Side-chain replacements in a minibinder against a universal stress family protein

The starting design was a 64-residue minibinder that laid its first strand alongside a strand of the target and rested its helix on a neighboring target helix. The target was a universal stress family protein from an unclassified Phascolarctobacterium, possibly a single domain of it.

Target sequence: MKKIFVAIDGSEHAWKALDYAAELAKGMKCSLFVYTALKPSDSGALLAMYDMDDPMLATEVSGLDDLGDKLLAQAKERIGGSVEAEYEYQVGYPPEMILSAAEKSGAGMIVMGSRGLSGIKELLLGSVSNHIVHYAKVPVVIVK

Starting binder sequence: MEFLDEDDTVIAVKFTKDQIEEMIEVAPVFYEIYEKYKEEGVDVEFTIEREGDNIYFILKIKEQ

Binder Val10, Ala12 and Lys14 made backbone hydrogen bonds with target Lys144, Ile142 and Val140. Between them, binder Ile11, Val13 and Phe15 covered target Val143, Val141 and Pro139. From the helix, binder Val26, Val29 and Ile33 met a nonpolar patch around target Leu24, Met28 and Met109, while binder Lys36 and Tyr37 reached target Glu23 and Tyr20. All structures and binding effects described here were computed, not measured. Each trial made three replacements in the running best, initially this starting binder.

Trial 1. F15M, E22R and F30R appeared to compromise predicted binding severely. Binder Phe15 and Glu22 had both rested on target Pro139, and binder Phe30 had grazed target Leu24. The variant could not be placed reliably on the target, so its contacts were unknown. Introducing positive charges near a largely nonpolar surface may have been costly, but no single replacement could be blamed.

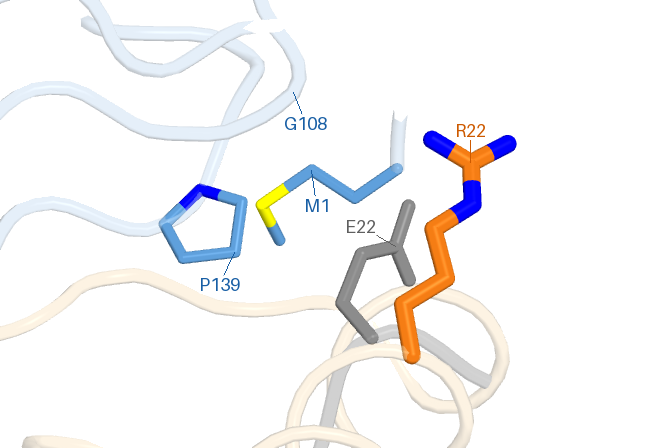
E22R is shown near target Met1, Gly108 and Pro139, with the old side chain gray, the new one orange and target residues blue. Each close-up shows one of several predicted models, with close polar atoms joined by dashes; the discussion ignores those that don't recur across predictions.

Trial 2. A12I, V29I and K36S were predicted to be unfavorable for binding. Binder Ile12 kept the backbone bond to target Ile142, and binder Ile29 touched the same residues as the valine had. Serine at position 36, short and uncharged, gave up the salt bridge to target Glu23, a plausible contributor to the decline.

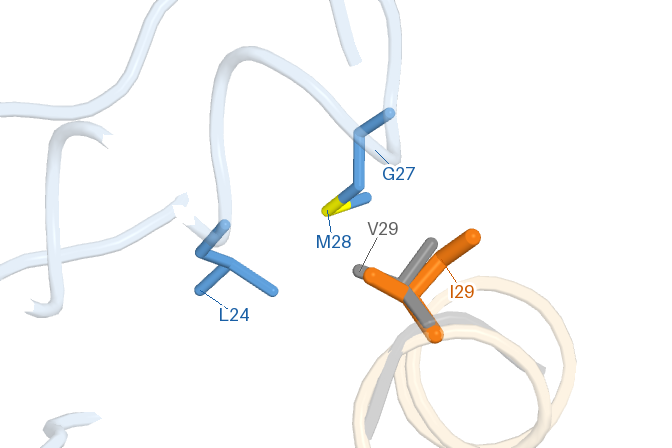
V29I is shown with target Leu24, Gly27 and Met28.

Trial 3. The variant carrying K14M, F15M and K36R had far weaker computed binding than the running best. Binder Met15 still lay on target Pro139, and binder Arg36 preserved the salt bridge. Binder Met14 touched target Val133 but lacked the amine with which lysine had hydrogen-bonded to that residue's backbone. So modest a change in contacts did not readily explain so large a drop.

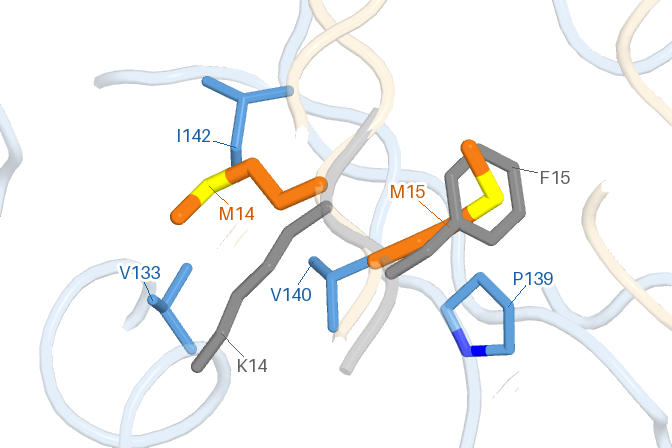
K14M and F15M are shown with target Val133, Pro139, Val140 and Ile142.

Trial 4. Following I11A, F30E and I33L, the complex was predicted to be much less stable. No dependable arrangement of the two chains emerged. Alanine removed most of the side chain that had reached target Tyr20 and Val143, while glutamate introduced a charge at a position bordering target Leu24. Either could have undermined nonpolar packing, as could leucine's different branching.

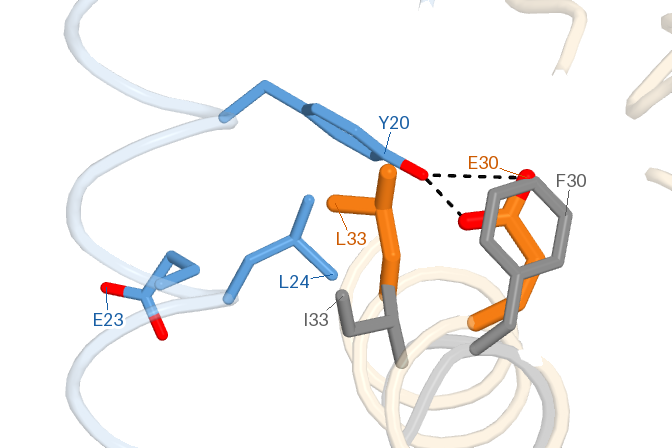
I33L and F30E are shown with target Tyr20, Glu23 and Leu24.

Trial 5. D5N, D8N and I11V appeared neutral in the prediction. Binder Val11, smaller than isoleucine but likewise branched at the beta carbon, still reached target Tyr20 and Val143, which may explain the tolerance. Binder Leu4 and Asn5 picked up target Leu124, and binder Ile61 met target Tyr20, without net benefit.

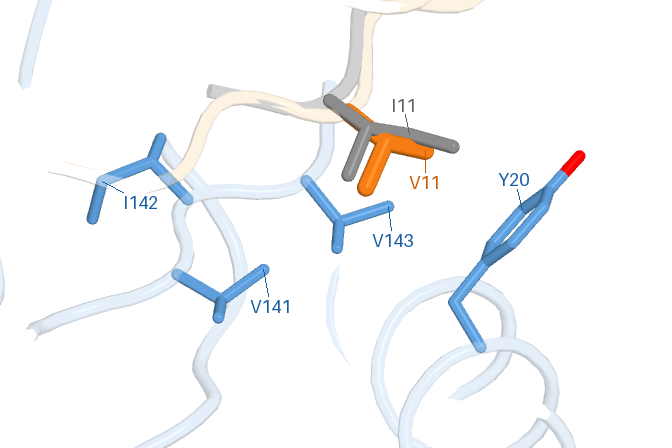
I11V is shown with target Tyr20, Val141, Ile142 and Val143.

Trial 6. D5N, V13I and E21P had no appreciable effect on modelled binding. Binder Ile13 sat against target Val141 as the valine had, so its extra carbon found no new partner. Binder positions 5 and 21 made no lasting contact with the target before or after.

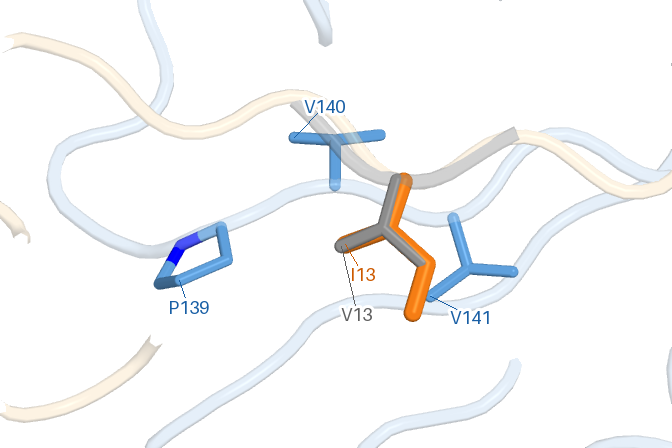
V13I is shown with target Pro139, Val140 and Val141.

Trial 7. For the V10L, I11L and I33H variant, predicted binding was weaker than that of the running best. Binder Leu10 kept only its backbone bond to target Lys144, and binder Leu11 lost target Val143. Binder His33 hydrogen-bonded to target Glu23 and touched target Tyr20 but left target Leu24, while the salt bridge from binder Lys36 disappeared. The new contacts apparently did not repay these losses.

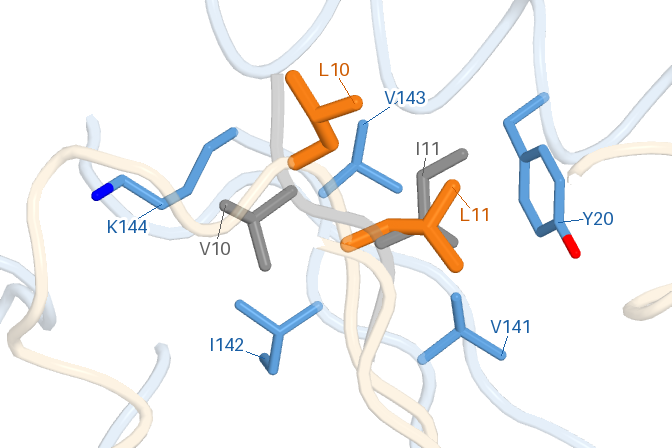
I11L and V10L are shown with target Tyr20 and Val141 through Lys144.

Trial 8. Following K14R, F15Y and I33E, the modelled complex was less stable. Binder Arg14 hydrogen-bonded to the backbone of target Val133, Ala136 and Val138, and binder Tyr15 stayed on target Pro139. Binder Glu33, however, touched target Tyr20 instead of Glu23 and Leu24. Lost nonpolar packing and repulsion between the glutamates may have outweighed the added hydrogen bonds.

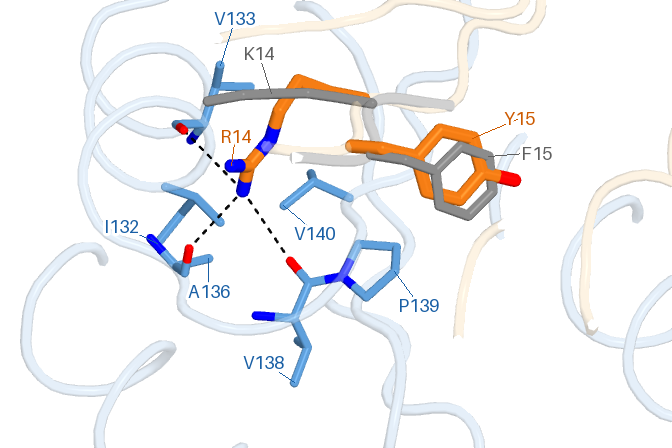
K14R and F15Y are shown with target Val133, Ala136, Val138, Pro139 and Val140.

Trial 9. F15M, I33G and K36F appeared to weaken computed binding greatly. Binder Gly33 had no side chain to cover target Leu24, and binder Phe36 leaned on target Tyr20 and Glu23 without a salt bridge. The binder shifted, its Val26 leaving target Met28 and Met109 for Pro139. Glycine also tends to destabilize helices, which may have compounded the loss of packing.

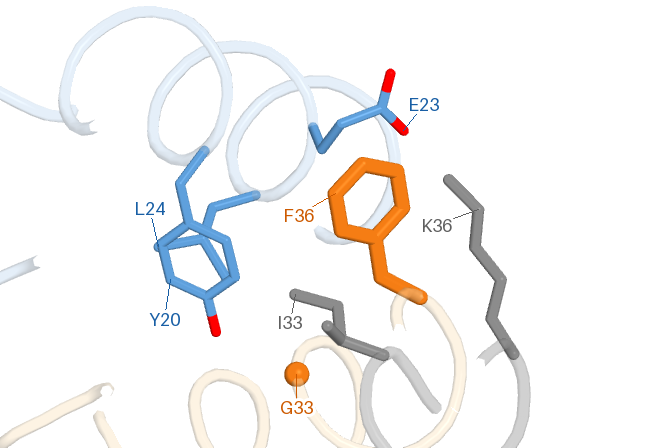
I33G and K36F are shown with target Tyr20, Glu23 and Leu24.

Trial 10. D8Q, Q19F and V29M were predicted to be strongly unfavorable. Binder Gln19 had hydrogen-bonded to the backbone of target Lys137 and nestled against Val138 and Pro139 in the same loop; phenylalanine, lacking a side-chain donor, merely touched Lys137. Binder Met29 reached target Met109 instead of Gly27, and binder Val26 lost target Met28. Both the missing hydrogen bond and crowding by the longer methionine were plausible causes.

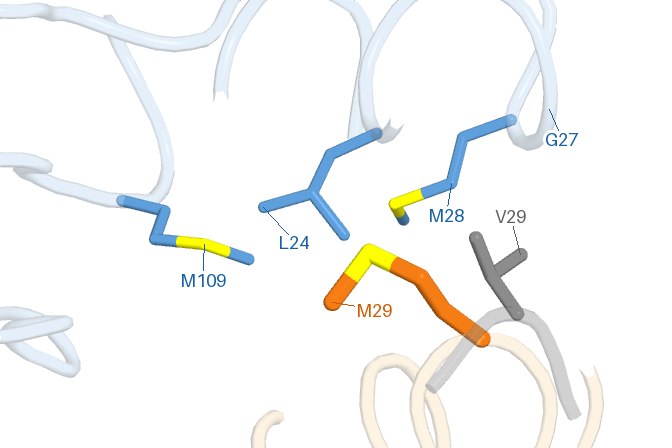
V29M is shown with target Leu24, Gly27, Met28 and Met109.

Trial 11. The F3Y, A12M and Y37T variant was predicted to bind more strongly than the running best. Binder Met12 retained the backbone bond to target Ile142 and extended to target Leu123, which alanine had not reached. Binder Thr37 surrendered the tyrosine's hydrogen bond and packing with target Tyr20, and binder Tyr3 stayed off the interface. Methionine's added nonpolar contact was a likely explanation, though it was not tested alone. All three replacements were carried forward.

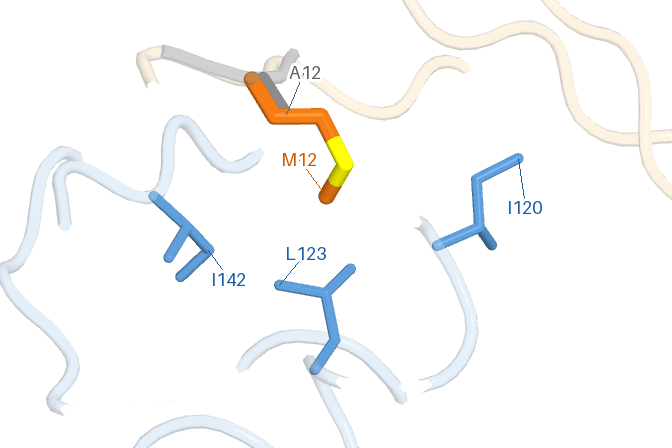
A12M is shown with target Ile120, Leu123 and Ile142.

Trial 12. Following E21D, M23L and Y34F, the complex was expected to be about as stable as with the new running best. None of these binder helix positions engaged the target steadily in either form. Each also kept its broad chemical character, which probably left the interface undisturbed.

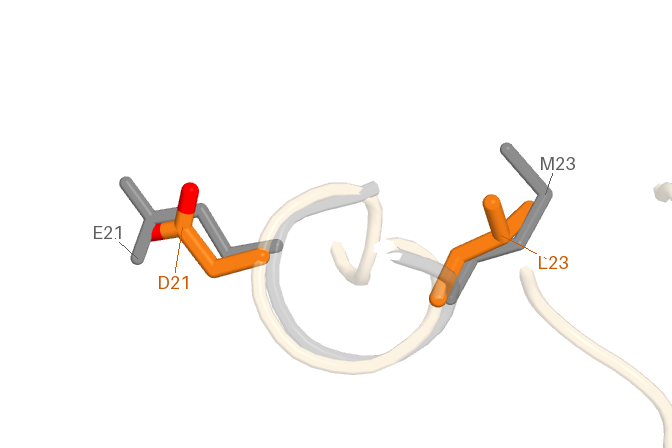
E21D and M23L are shown, with no target residue near enough to draw.

Trial 13. E22M, V29A and E49L appeared to leave predicted binding unchanged. Binder Met22 still lay on target Pro139, suggesting that a charge was not essential there. Binder Ala29 kept only target Met28, binder Leu49 lost target Ile120, and binder Lys14 lost its backbone bond to target Val140. New packing of binder Val13 and Phe30 against target Val140 and Val141, respectively, may have compensated.

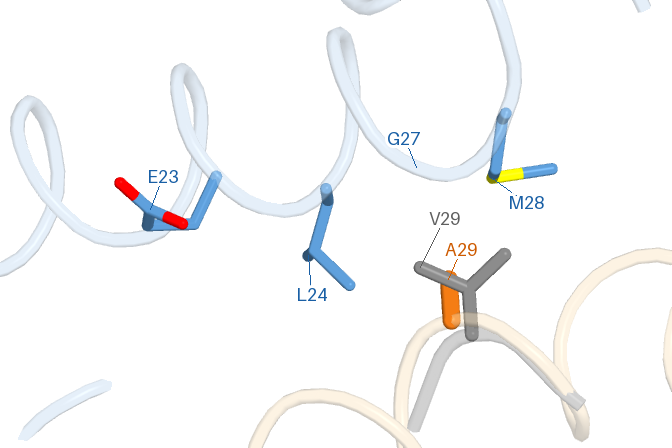
V29A is shown with target Glu23, Leu24, Gly27 and Met28.

Trial 14. V10F, F15M and E25Q had essentially no effect on computed binding. Binder Phe10 spread over target Leu124, Ile142 and Lys144, but binder Ile11 lost target Val143, perhaps offsetting the gain. Binder Met15 and Gln25 preserved their predecessors' contacts. F15M had appeared in three sharply weaker predictions, so its tolerance here cautioned against blaming it for them.

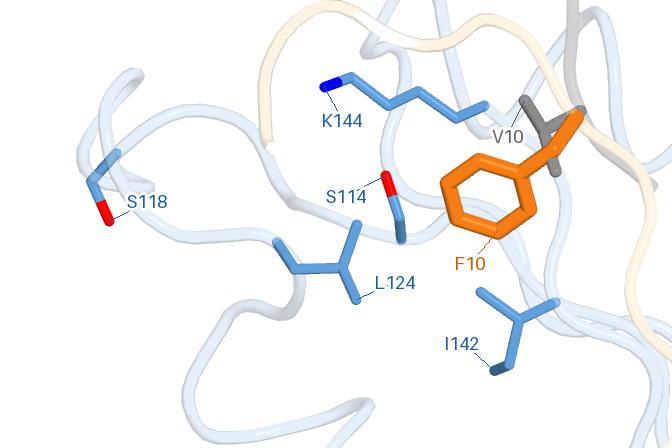
V10F is shown with target Ser114, Ser118, Leu124, Ile142 and Lys144.

Trial 15. For the T9D, E25Y and K60T variant, modelled binding was far weaker than that of the running best. Binder Asp9 turned a hydrogen bond with target Lys16 into a salt bridge. Binder Tyr25, however, lost its hold on target Met1 and only brushed target Met28, and binder Ile11 lost target Val143. The bulky ring may have fitted poorly, and aspartate, a poor strand former, may have disturbed the paired strand. Binder position 60 remained outside the interface.

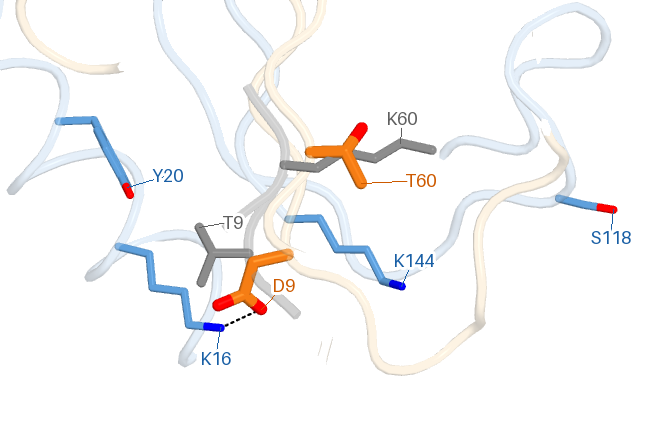
T9D and K60T are shown with target Lys16, Tyr20, Ser118 and Lys144.

Trial 16. Following K14E, E25I and Y56T, the predicted complex was about equally stable. Binder Glu14 lost the hydrogen bonds to target Val133 and Val140, binder Gln19 lost its bond to target Lys137, and binder Thr56 no longer reached target Ile120. Fresh packing by binder Thr9, Val13 and Glu22 only partly explained the tolerance. Binder Ile25 left target Met1 but, unlike tyrosine, stayed against target Met28, suggesting that the latter contact mattered more.

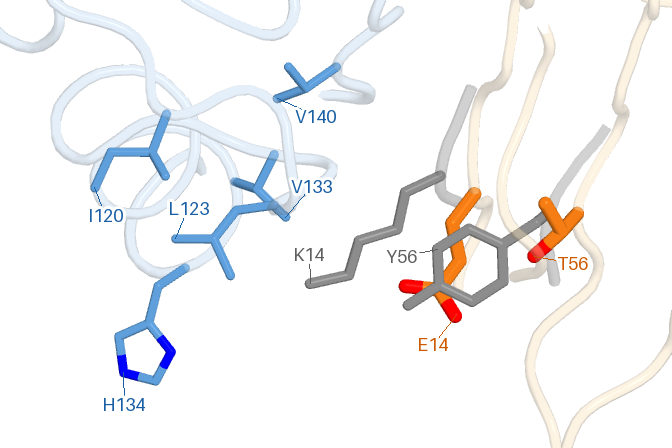
K14E and Y56T are shown with target Ile120, Leu123, Val133, His134 and Val140.

Trial 17. L4S, V13I and F57L appeared to boost predicted binding. Binder Ile13 remained on target Val141, and binder positions 4 and 57 had no persistent partner on the target before or after, so the contacts did not explain the gain. V13I had been part of a neutral set in trial 6, so its effect may have depended on context, or the other replacements may have acted through the binder's fold. All three were carried forward.

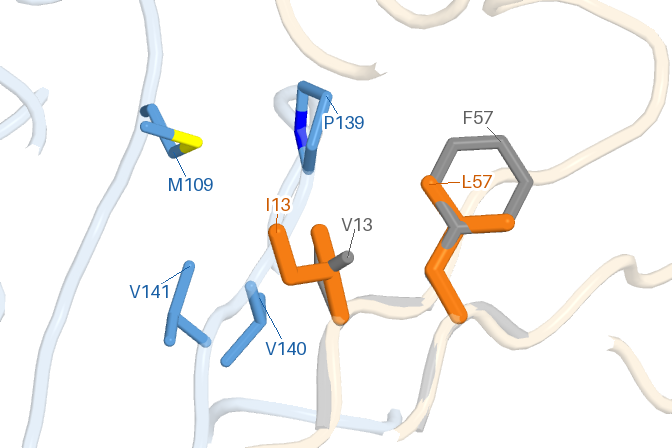
V13I and F57L are shown with target Met109, Pro139, Val140 and Val141.

Trial 18. D8N, E22D and I24A were computed to be unfavorable. Binder Asn8 still skimmed target Lys144, binder Asp22 still met target Pro139, and binder position 24 stayed clear of the target. Only the contact between binder Glu49 and target Ile120 was lost, and trial 13 had tolerated a similar loss. The cause was therefore unclear, although aspartate generally suits a helix less well than glutamate.

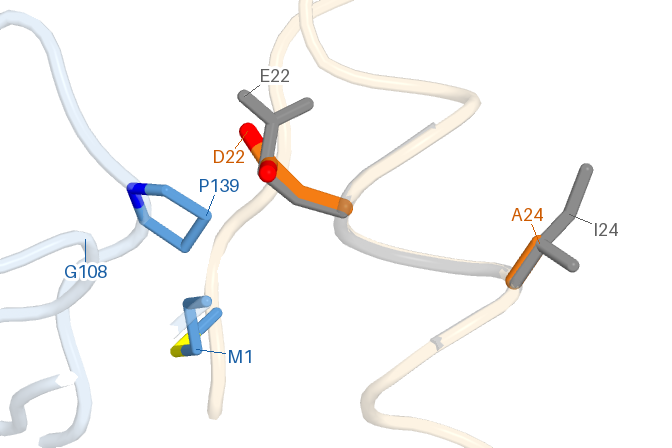
E22D and I24A are shown with target Met1, Gly108 and Pro139.

The best design overall came from trial 17. It carried F3Y, L4S, A12M, V13I, Y37T and F57L, and was predicted to bind better than the starting design, with a confidently modelled interface.

Final binder sequence: MEYSDEDDTVIMIKFTKDQIEEMIEVAPVFYEIYEKTKEEGVDVEFTIEREGDNIYLILKIKEQ

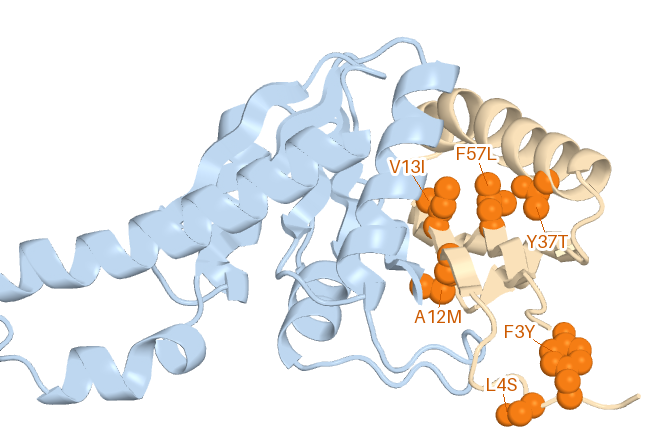
The whole final complex is shown with the target pale blue, the binder pale orange and the side chains that differ from the start as orange spheres.

The predictions favored a binder whose residues 10 to 14 paired with the target strand from Val140 to Lys144 and flanked it with nonpolar side chains. That meant isoleucine or valine at binder positions 11 and 13, and a long side chain such as methionine at 12, which in the final model touched target Leu117, Leu123 and Ile142. Phenylalanine, or in one setting methionine, served at position 15 over target Pro139. Binder Lys14 and Gln19 supplied hydrogen bonds to the target backbone, though one variant lost them without penalty.

On the binder helix, the predictions favored glutamate, glutamine or isoleucine at position 25 against target Met28, compact nonpolar residues at 26 and 29, and isoleucine at 33 against target Tyr20, Glu23 and Leu24. Every set that replaced binder Phe30, Ile33 or Lys36 fared worse. Other choices to avoid were alanine or leucine at 11, aromatic rings at 19 or 25, anything larger than valine at 29, and aspartate at 9 or 22. Because the replacements always came in groups, each of these preferences remained an inference.